Interviewer: The target is an HD domain-containing protein from Actinomycetes: MESIDVIADRIAARAHEGQVDKSGVDYIAHLRRVAQRVQPNTVDARAAALLHDVLEDTSVTPDELTLAGMPPHVVRAVELLTRRRGLSNSDYYAQIRGNALALAVKLADIADNSDPSRLSSLDLPTQQRLREKYSTARQQLSGR

The starting nanobody, numbered sequentially, is: EVQLVESGGGLVQAGGSLRLSCVASGITHGLNFMAWYRQPPGNERDWVATIIGDFRAYADSVKGRFTVSRDNAKNTLYLQMNSLEPEDTATYYCWDGYTEIWGQGTLVTVSS

A model of the two together, with the target as the first chain:
């Protein structure tokens, strides 16, 4: 049987095909870096990391993730990581804080997005804005 | 094989402090992903605090009063609880994020 992180990678690669990040790099590369970074680096955490934007940025549904073999706690973490209309920014971070898997993935996501090597490819005003954005996101995840 | 044993609970007056300990046995990776939960009498289990590596997160209800920490040499997770209130009365549980096991709990009673 295939491991669920291998299945998740296939889903993410197909669903995000043609999408790029702010630097013009295929979006799947970001997802794979987040999966490599997430701690603890369990199969479930890698799967959630690979899928963490799939409900937000593609037509994939939670039912499709379940049918593909994702356990309920992985699907739930991906749902919590998905922004929704009517969900305040503070409530979004609060729901992630209270879920261990979602929190681990979000921290890895922020770490990848704020990686100095990735930021250095952008102009200085954009670098400063993004560093401040991700510092604020970490504070909201801490709840301090 | 992993076991978590909480201790340090007891009766304390409002405004007081307690330090809870959670001793882990059978852990081979250290205490890099751990959390505290609490279950008030007659209520569901609520999340209190999480530690992941050097990152710490807290529920709004305990922010500024509680501190989670660990001592990897002793395989022990701590919860320092200051400025305790009667609403903090609960059984407190340690949770390991690698194995998803729970401890047996330690009762904290805060009297007014």
């Amino acid at each position: 049987m295939e491991s669920i992180d291998v299945i998740a990678d296939r889903i993410a690669a197909r669903a995000h095909e043609g999408q790029v990040d702010k630097s013009g790099v295929d979006y799947i590369a970001h997802l794979r870096r987040v999966a490599q970074r997430v701690q603890p680096n369990t199969v479930d955490a890698r799967a959630a990391a690979l899928l963490h934007d799939v409900l937000e940025d593609t037509s994939v549904t939670p039912d499709e993730l379940t049918l593909a073999g994702m356990p309920p706690h992985v699907v739930r973490a991906v749902e919590l990581l998905t922004r929704r209309r009517g969900l305040s920014n503070s409530d979004y971070y609060a729901q992630i804080r209270g879920n261990a898997l979602a929190l681990a993935v979000k921290l890895a996501d922020i770490a990848d997005n704020s990686d100095p090597s990735r930021l250095s490819s952008l102009d200085l005003p954009t670098q400063q804005r993004l560093r401040e954005k991700y510092s604020t996101a970490r504070q909201q995840l801490s709840g301090r | 094989e992993v076991q978590l044993v909480e201790s340090g609970g007891g009766l304390v007056q409002a405004g007081g402090s307690l330090r809870l300990s959670c001793v882990a046995s059978g852990i081979t990776h250290g205490l890099n992903f751990m959390a505290w939960y609490r279950q008030p009498p007659g209520n569901e289990r609520d999340w209190v605090a999480t530690i992941i590596g050097d990152f710490r997160a807290y529920a709004d209800s305990v922010k500024g009063r509680f501190t989670v920490s660990r001592d990897n040499a002793k395989n022990t997770l701590y919860l320092q609880m200051n400025s305790l209130e009667p609403e903090d009365t609960a059984t407190y549980y340690c949770w390991d994020g690698y194995t998803e096991i729970w401890g047996q709990g330690t009762l904290v009673t805060v009297s007014s």

Designer: Every structure and binding outcome here is computed, not measured.

Interviewer: The binder's Tyr58, in CDR2, pairs backbones with the target's Ser142, and hydrogen-bonds to and rests against its Arg144. Does Y58F weaken binding?

Designer: No, predicted binding looks about the same, and the baseline stays. Phe58 makes no lasting contact, so those interactions may be dispensable here.

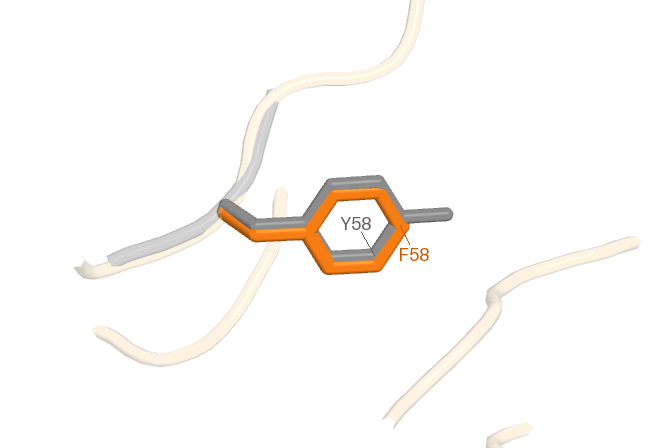
Y58F, with no target residue close enough to draw; close-ups show old side chains gray, new ones orange and target residues blue. The close-ups each come from a single predicted structure, whose polar contacts are dashed; the discussion ignores those that don't recur across predictions.

Interviewer: In CDR2, Thr50 touches the target's Leu103, and Ile52 its Leu103 and Ala104. Do T50R and I52W together strengthen or weaken the complex?

Designer: They weaken it in the prediction, leaving no reliable pose. Either bulky replacement could crowd this hydrophobic helical patch.

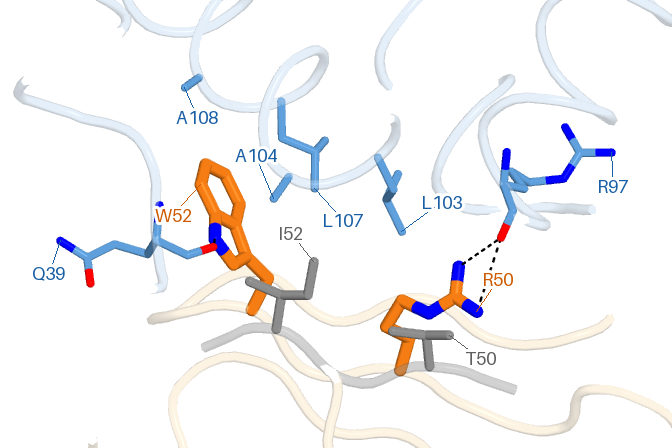
T50R and I52W with target residues Arg97, Leu103 and Ala104.

Interviewer: Phe33 in CDR1 lies against the target's Pro40 and Ala100, and Ala57 in CDR2 against its Ser142. Assess whether F33V with A57M damages binding.

Designer: It does; predicted binding suffers and the placement becomes uncertain. Valine may cover too little surface, or methionine may need too much room.

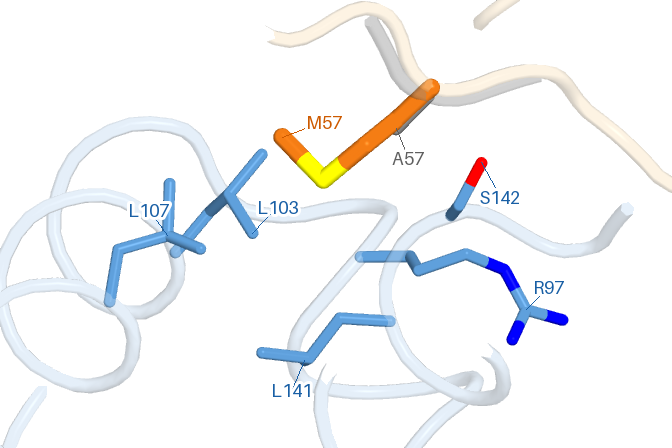
A57M with target residues Arg97, Leu103 and Ser142.

Interviewer: Tyr58 meets the target's Ser142 and Arg144, while Tyr98 in CDR3 leans on its Pro40. After Y58V and Y98I, does binding go down?

Designer: Yes, the computed binding goes down, with no convincing pose. Both sites trade a flat ring for a branched side chain, and either trade could spoil the fit.

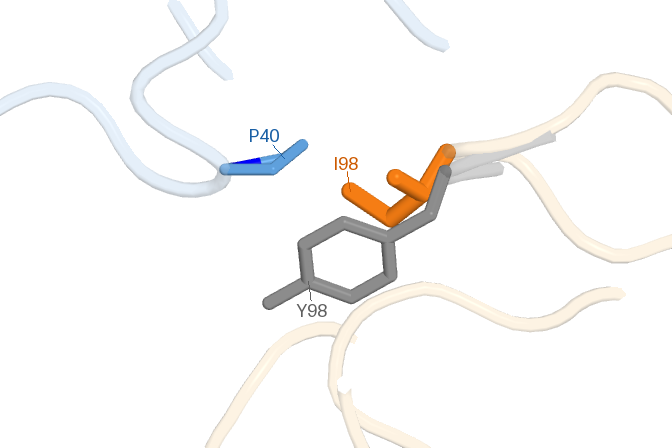
Y98I with the target's Pro40.

Interviewer: Suppose Tyr58, against the target's Ser142 and Arg144, takes Y58H alone. What happens?

Designer: Predicted binding decreases, and the binder finds no dependable position. Since phenylalanine is tolerated, histidine's smaller, more polar ring may be the difficulty.

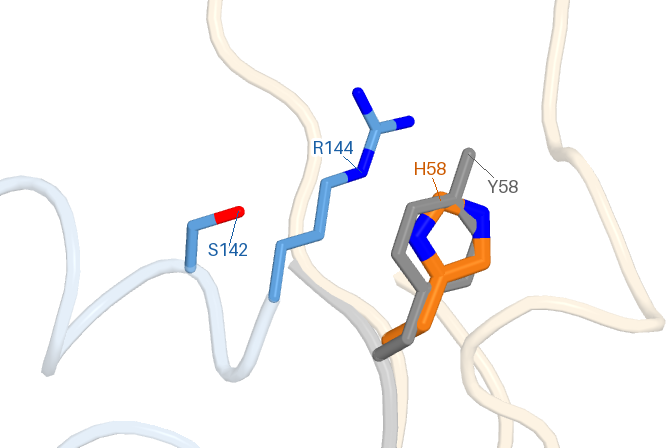
Y58H with target residues Ser142 and Arg144.

Interviewer: Glu100 in the binder's CDR3 sits near the target's Asp44, both negatively charged. Does E100Y weaken binding?

Designer: No, it greatly strengthens predicted binding and becomes the baseline. Tyr100 settles against the target's His73. The gain probably combines relief from repulsion with a fit particular to tyrosine.

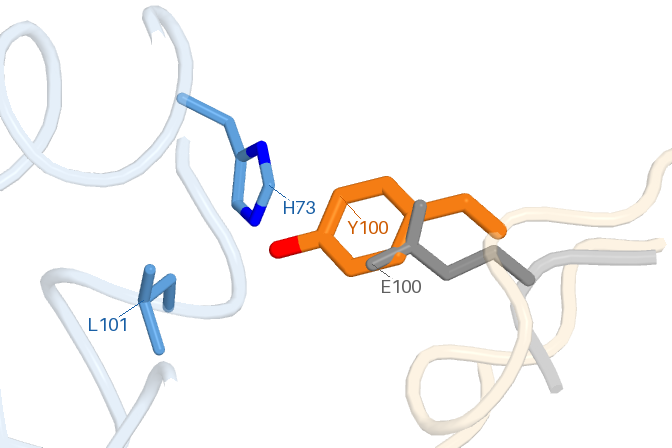
E100Y with target residues His73 and Leu101.

Interviewer: With Tyr100 now on the target's His73, does Y100F strengthen or weaken the complex?

Designer: It weakens the modelled complex sharply, and no trustworthy pose remains. Only the hydroxyl is removed, so it seems important, though the contacts show no hydrogen bond to explain why.

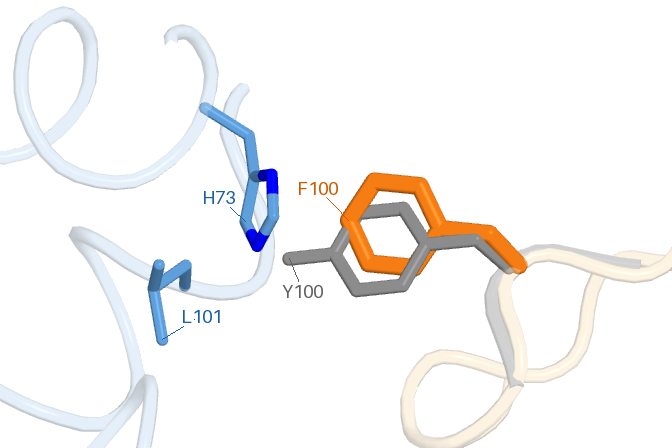
Y100F with target residues His73 and Leu101.

Interviewer: In this baseline, Tyr98 touches the target's Pro40 and Thr42, and Tyr100 its His73. Assess whether Y98W with Y100R damages binding.

Designer: It does; predicted binding suffers badly, with no settled pose. Losing Tyr100 might suffice, so tryptophan can't be judged separately.

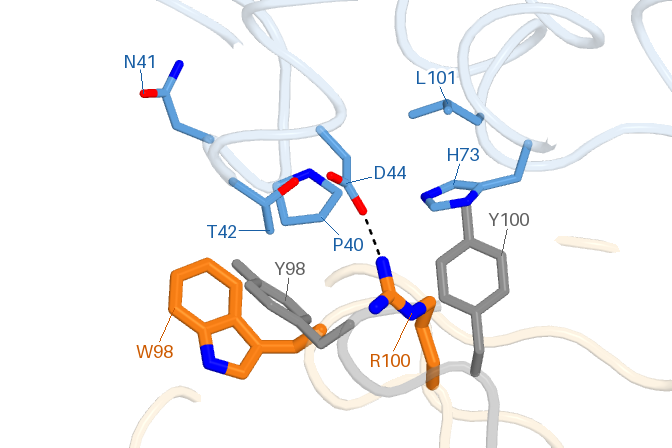
Y98W and Y100R with target residues Pro40, Thr42, Asp44 and His73.

Interviewer: After Y98D alone, replacing the ring on the target's Pro40 and Thr42, does binding go down?

Designer: Yes, it falls steeply in the prediction, and the pose is uncertain. Rings stack well on proline, whereas a short, charged aspartate probably covers it poorly.

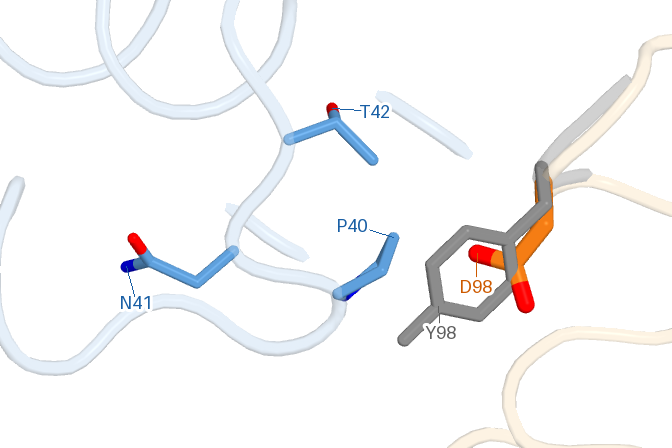
Y98D with target residues Pro40, Asn41 and Thr42.

Interviewer: Arg56 in CDR2 only grazes the target's Ser142. What happens with R56K?

Designer: Predicted binding decreases. Lysine keeps the positive charge and brushes Ser142 just as lightly, so the contacts don't explain the loss.

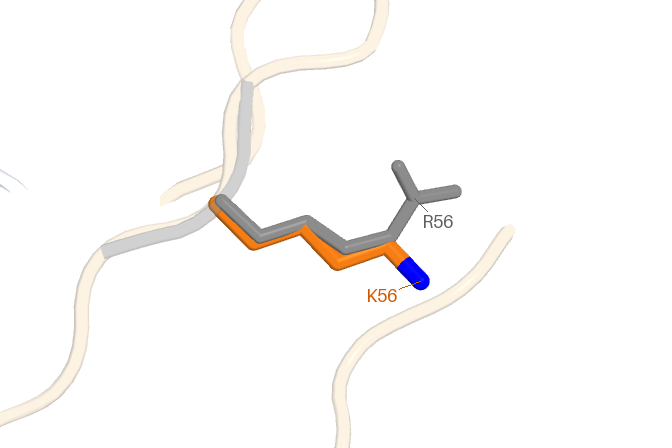
R56K, with no target residue near enough to draw.

Interviewer: Thr50 touches the target's Leu103. Tyr58 holds its Ser142 and Arg144, and now has a backbone hydrogen bond to its Arg97. Does T50K with Y58W weaken binding?

Designer: Yes, it is predicted to. Lys50 hydrogen-bonds to the backbone of Arg97 and touches the target's Ala100, while Trp58 keeps only the Ser142 pairing. The new bond may not repay the lost contacts or the cost of partly burying a charge.

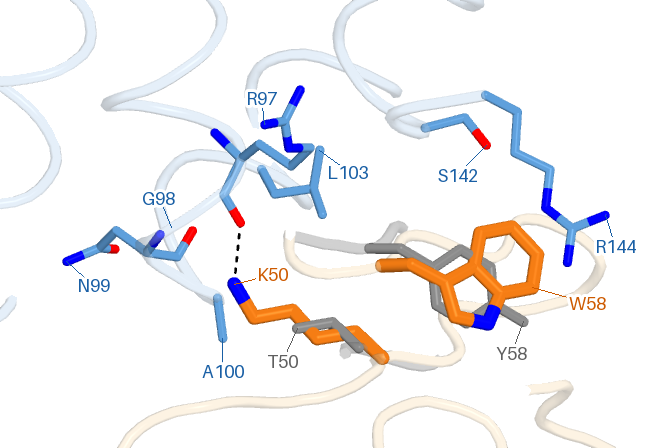
T50K and Y58W with target residues Arg97, Ala100, Ser142 and Arg144.

Interviewer: Gly53 in CDR2 scarcely reaches the target's Gln39, and Tyr98 covers its Pro40 and Thr42. Do G53Q and Y98H strengthen or weaken the complex?

Designer: They strengthen the modelled complex, and both enter the baseline. Gln53 lies against Gln39 and hydrogen-bonds to it, while His98 keeps Pro40 but loses Thr42. An added polar link and a retained ring plausibly suit this loop, though the credit can't be divided.

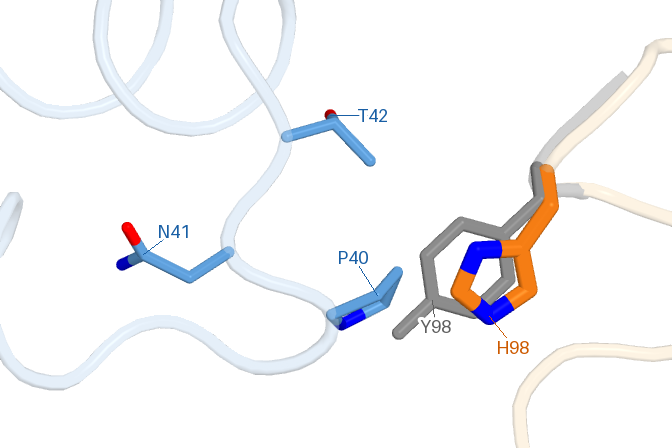
Y98H with target residues Pro40, Asn41 and Thr42.

Interviewer: Thr50 sits on the target's Leu103, and Phe55 in CDR2 nestles among its Leu107, Arg138, Leu141 and Ser142. Assess whether T50L with F55W damages binding.

Designer: It does; predicted binding suffers severely, without a credible pose. Both replacements are hydrophobic but larger, which suggests crowding at one site or both.

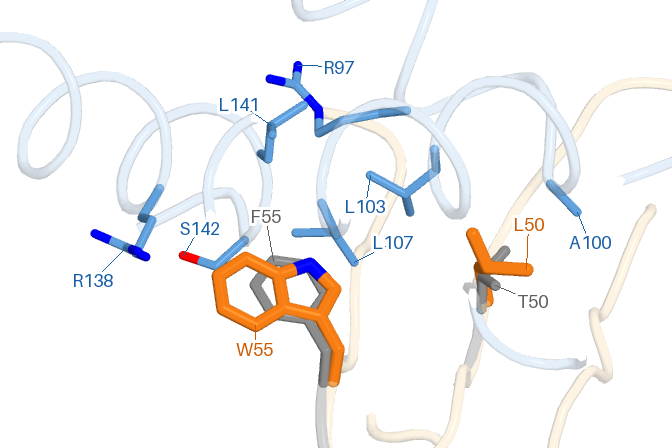
T50L and F55W with target residues Leu103, Leu107, Arg138 and Leu141.

Interviewer: After Y100A, which takes the ring off the target's His73, does binding go down?

Designer: Yes, predicted binding drops a long way, and the placement is unreliable. Alanine, like phenylalanine, is uncharged, so avoiding repulsion from the target's Asp44 apparently isn't enough.

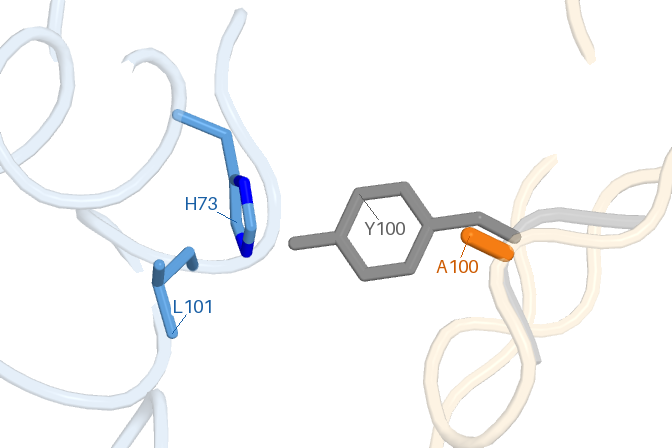
Y100A with target residues His73 and Leu101.

Interviewer: His29 in CDR1 has no consistent target contact, and Thr50 touches the target's Leu103. What happens with H29Y and T50S?

Designer: Predicted binding increases, and both are carried forward. Neither new residue keeps a steady contact, but the binder's Ile52 now also reaches the target's Ala100. Serine may let the surfaces settle closer, although an indirect effect of Tyr29 is also possible.

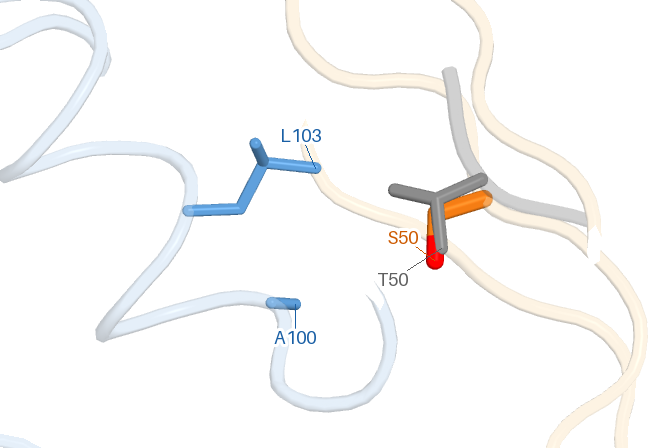
T50S with target residues Ala100 and Leu103.

Interviewer: Phe55 now touches the target's Leu103 as well as Leu107, Arg138, Leu141 and Ser142. Ala57 meets its Arg97 and Ser142. Does F55W with A57L weaken binding?

Designer: Yes, markedly in the prediction, and no firm pose emerges. Extra bulk may again overfill a snug site, though neither mutation is seen alone.

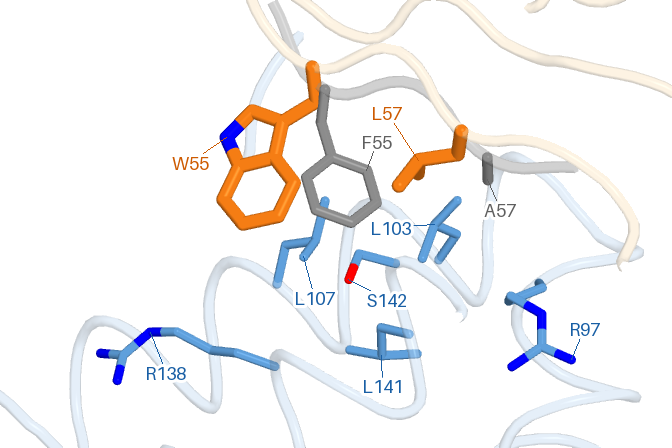
F55W and A57L with target residues Arg97, Leu107, Leu141 and Ser142.

Interviewer: Which design comes out best?

Designer: The one carrying H29Y, T50S, G53Q, Y98H and E100Y. It has a confidently modelled interface and is predicted to bind far better than the start: EVQLVESGGGLVQAGGSLRLSCVASGITYGLNFMAWYRQPPGNERDWVASIIQDFRAYADSVKGRFTVSRDNAKNTLYLQMNSLEPEDTATYYCWDGHTYIWGQGTLVTVSS

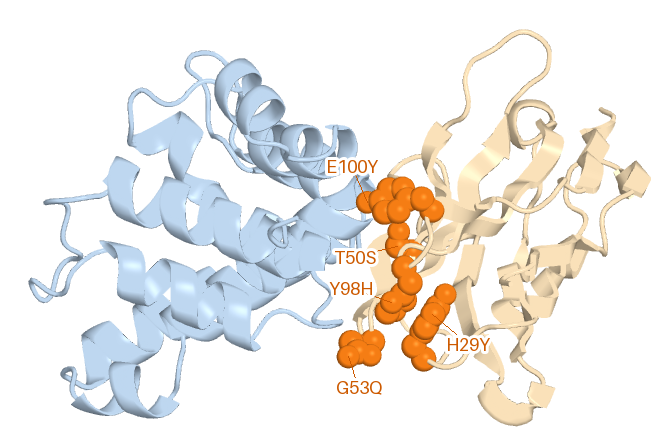
The final complex, with the target pale blue, the binder pale orange and side chains that differ from the start as orange spheres.

Interviewer: What does this target want from a binder?

Designer: The predictions favor a close hydrophobic fit to its helices. The binder's Phe33, Ile52 and Trp95 gather around the target's Ala100, while Phe55 sits among its Leu103, Leu107, Arg138 and Leu141. From the framework, Trp47 rests on the target's Arg97 and Gly98, and Asp60 forms a salt bridge with that arginine.

Around this core, they favor tyrosine specifically at binder position 100, against the target's His73, and a ring such as histidine or tyrosine at 98, on its Pro40. They also favor glutamine at 53, facing its Gln39, and small residues at 50 and 57, though that evidence comes from paired mutations. Position 58 pairs backbones with the target's Ser142 as tyrosine, and tolerates phenylalanine in the starting design.

They disfavor acidic residues at binder positions 98 and 100, histidine at 58 and lysine at 56. Added bulk at 50, 52, 55 or 57 also looks risky, although it only ever appears alongside another mutation.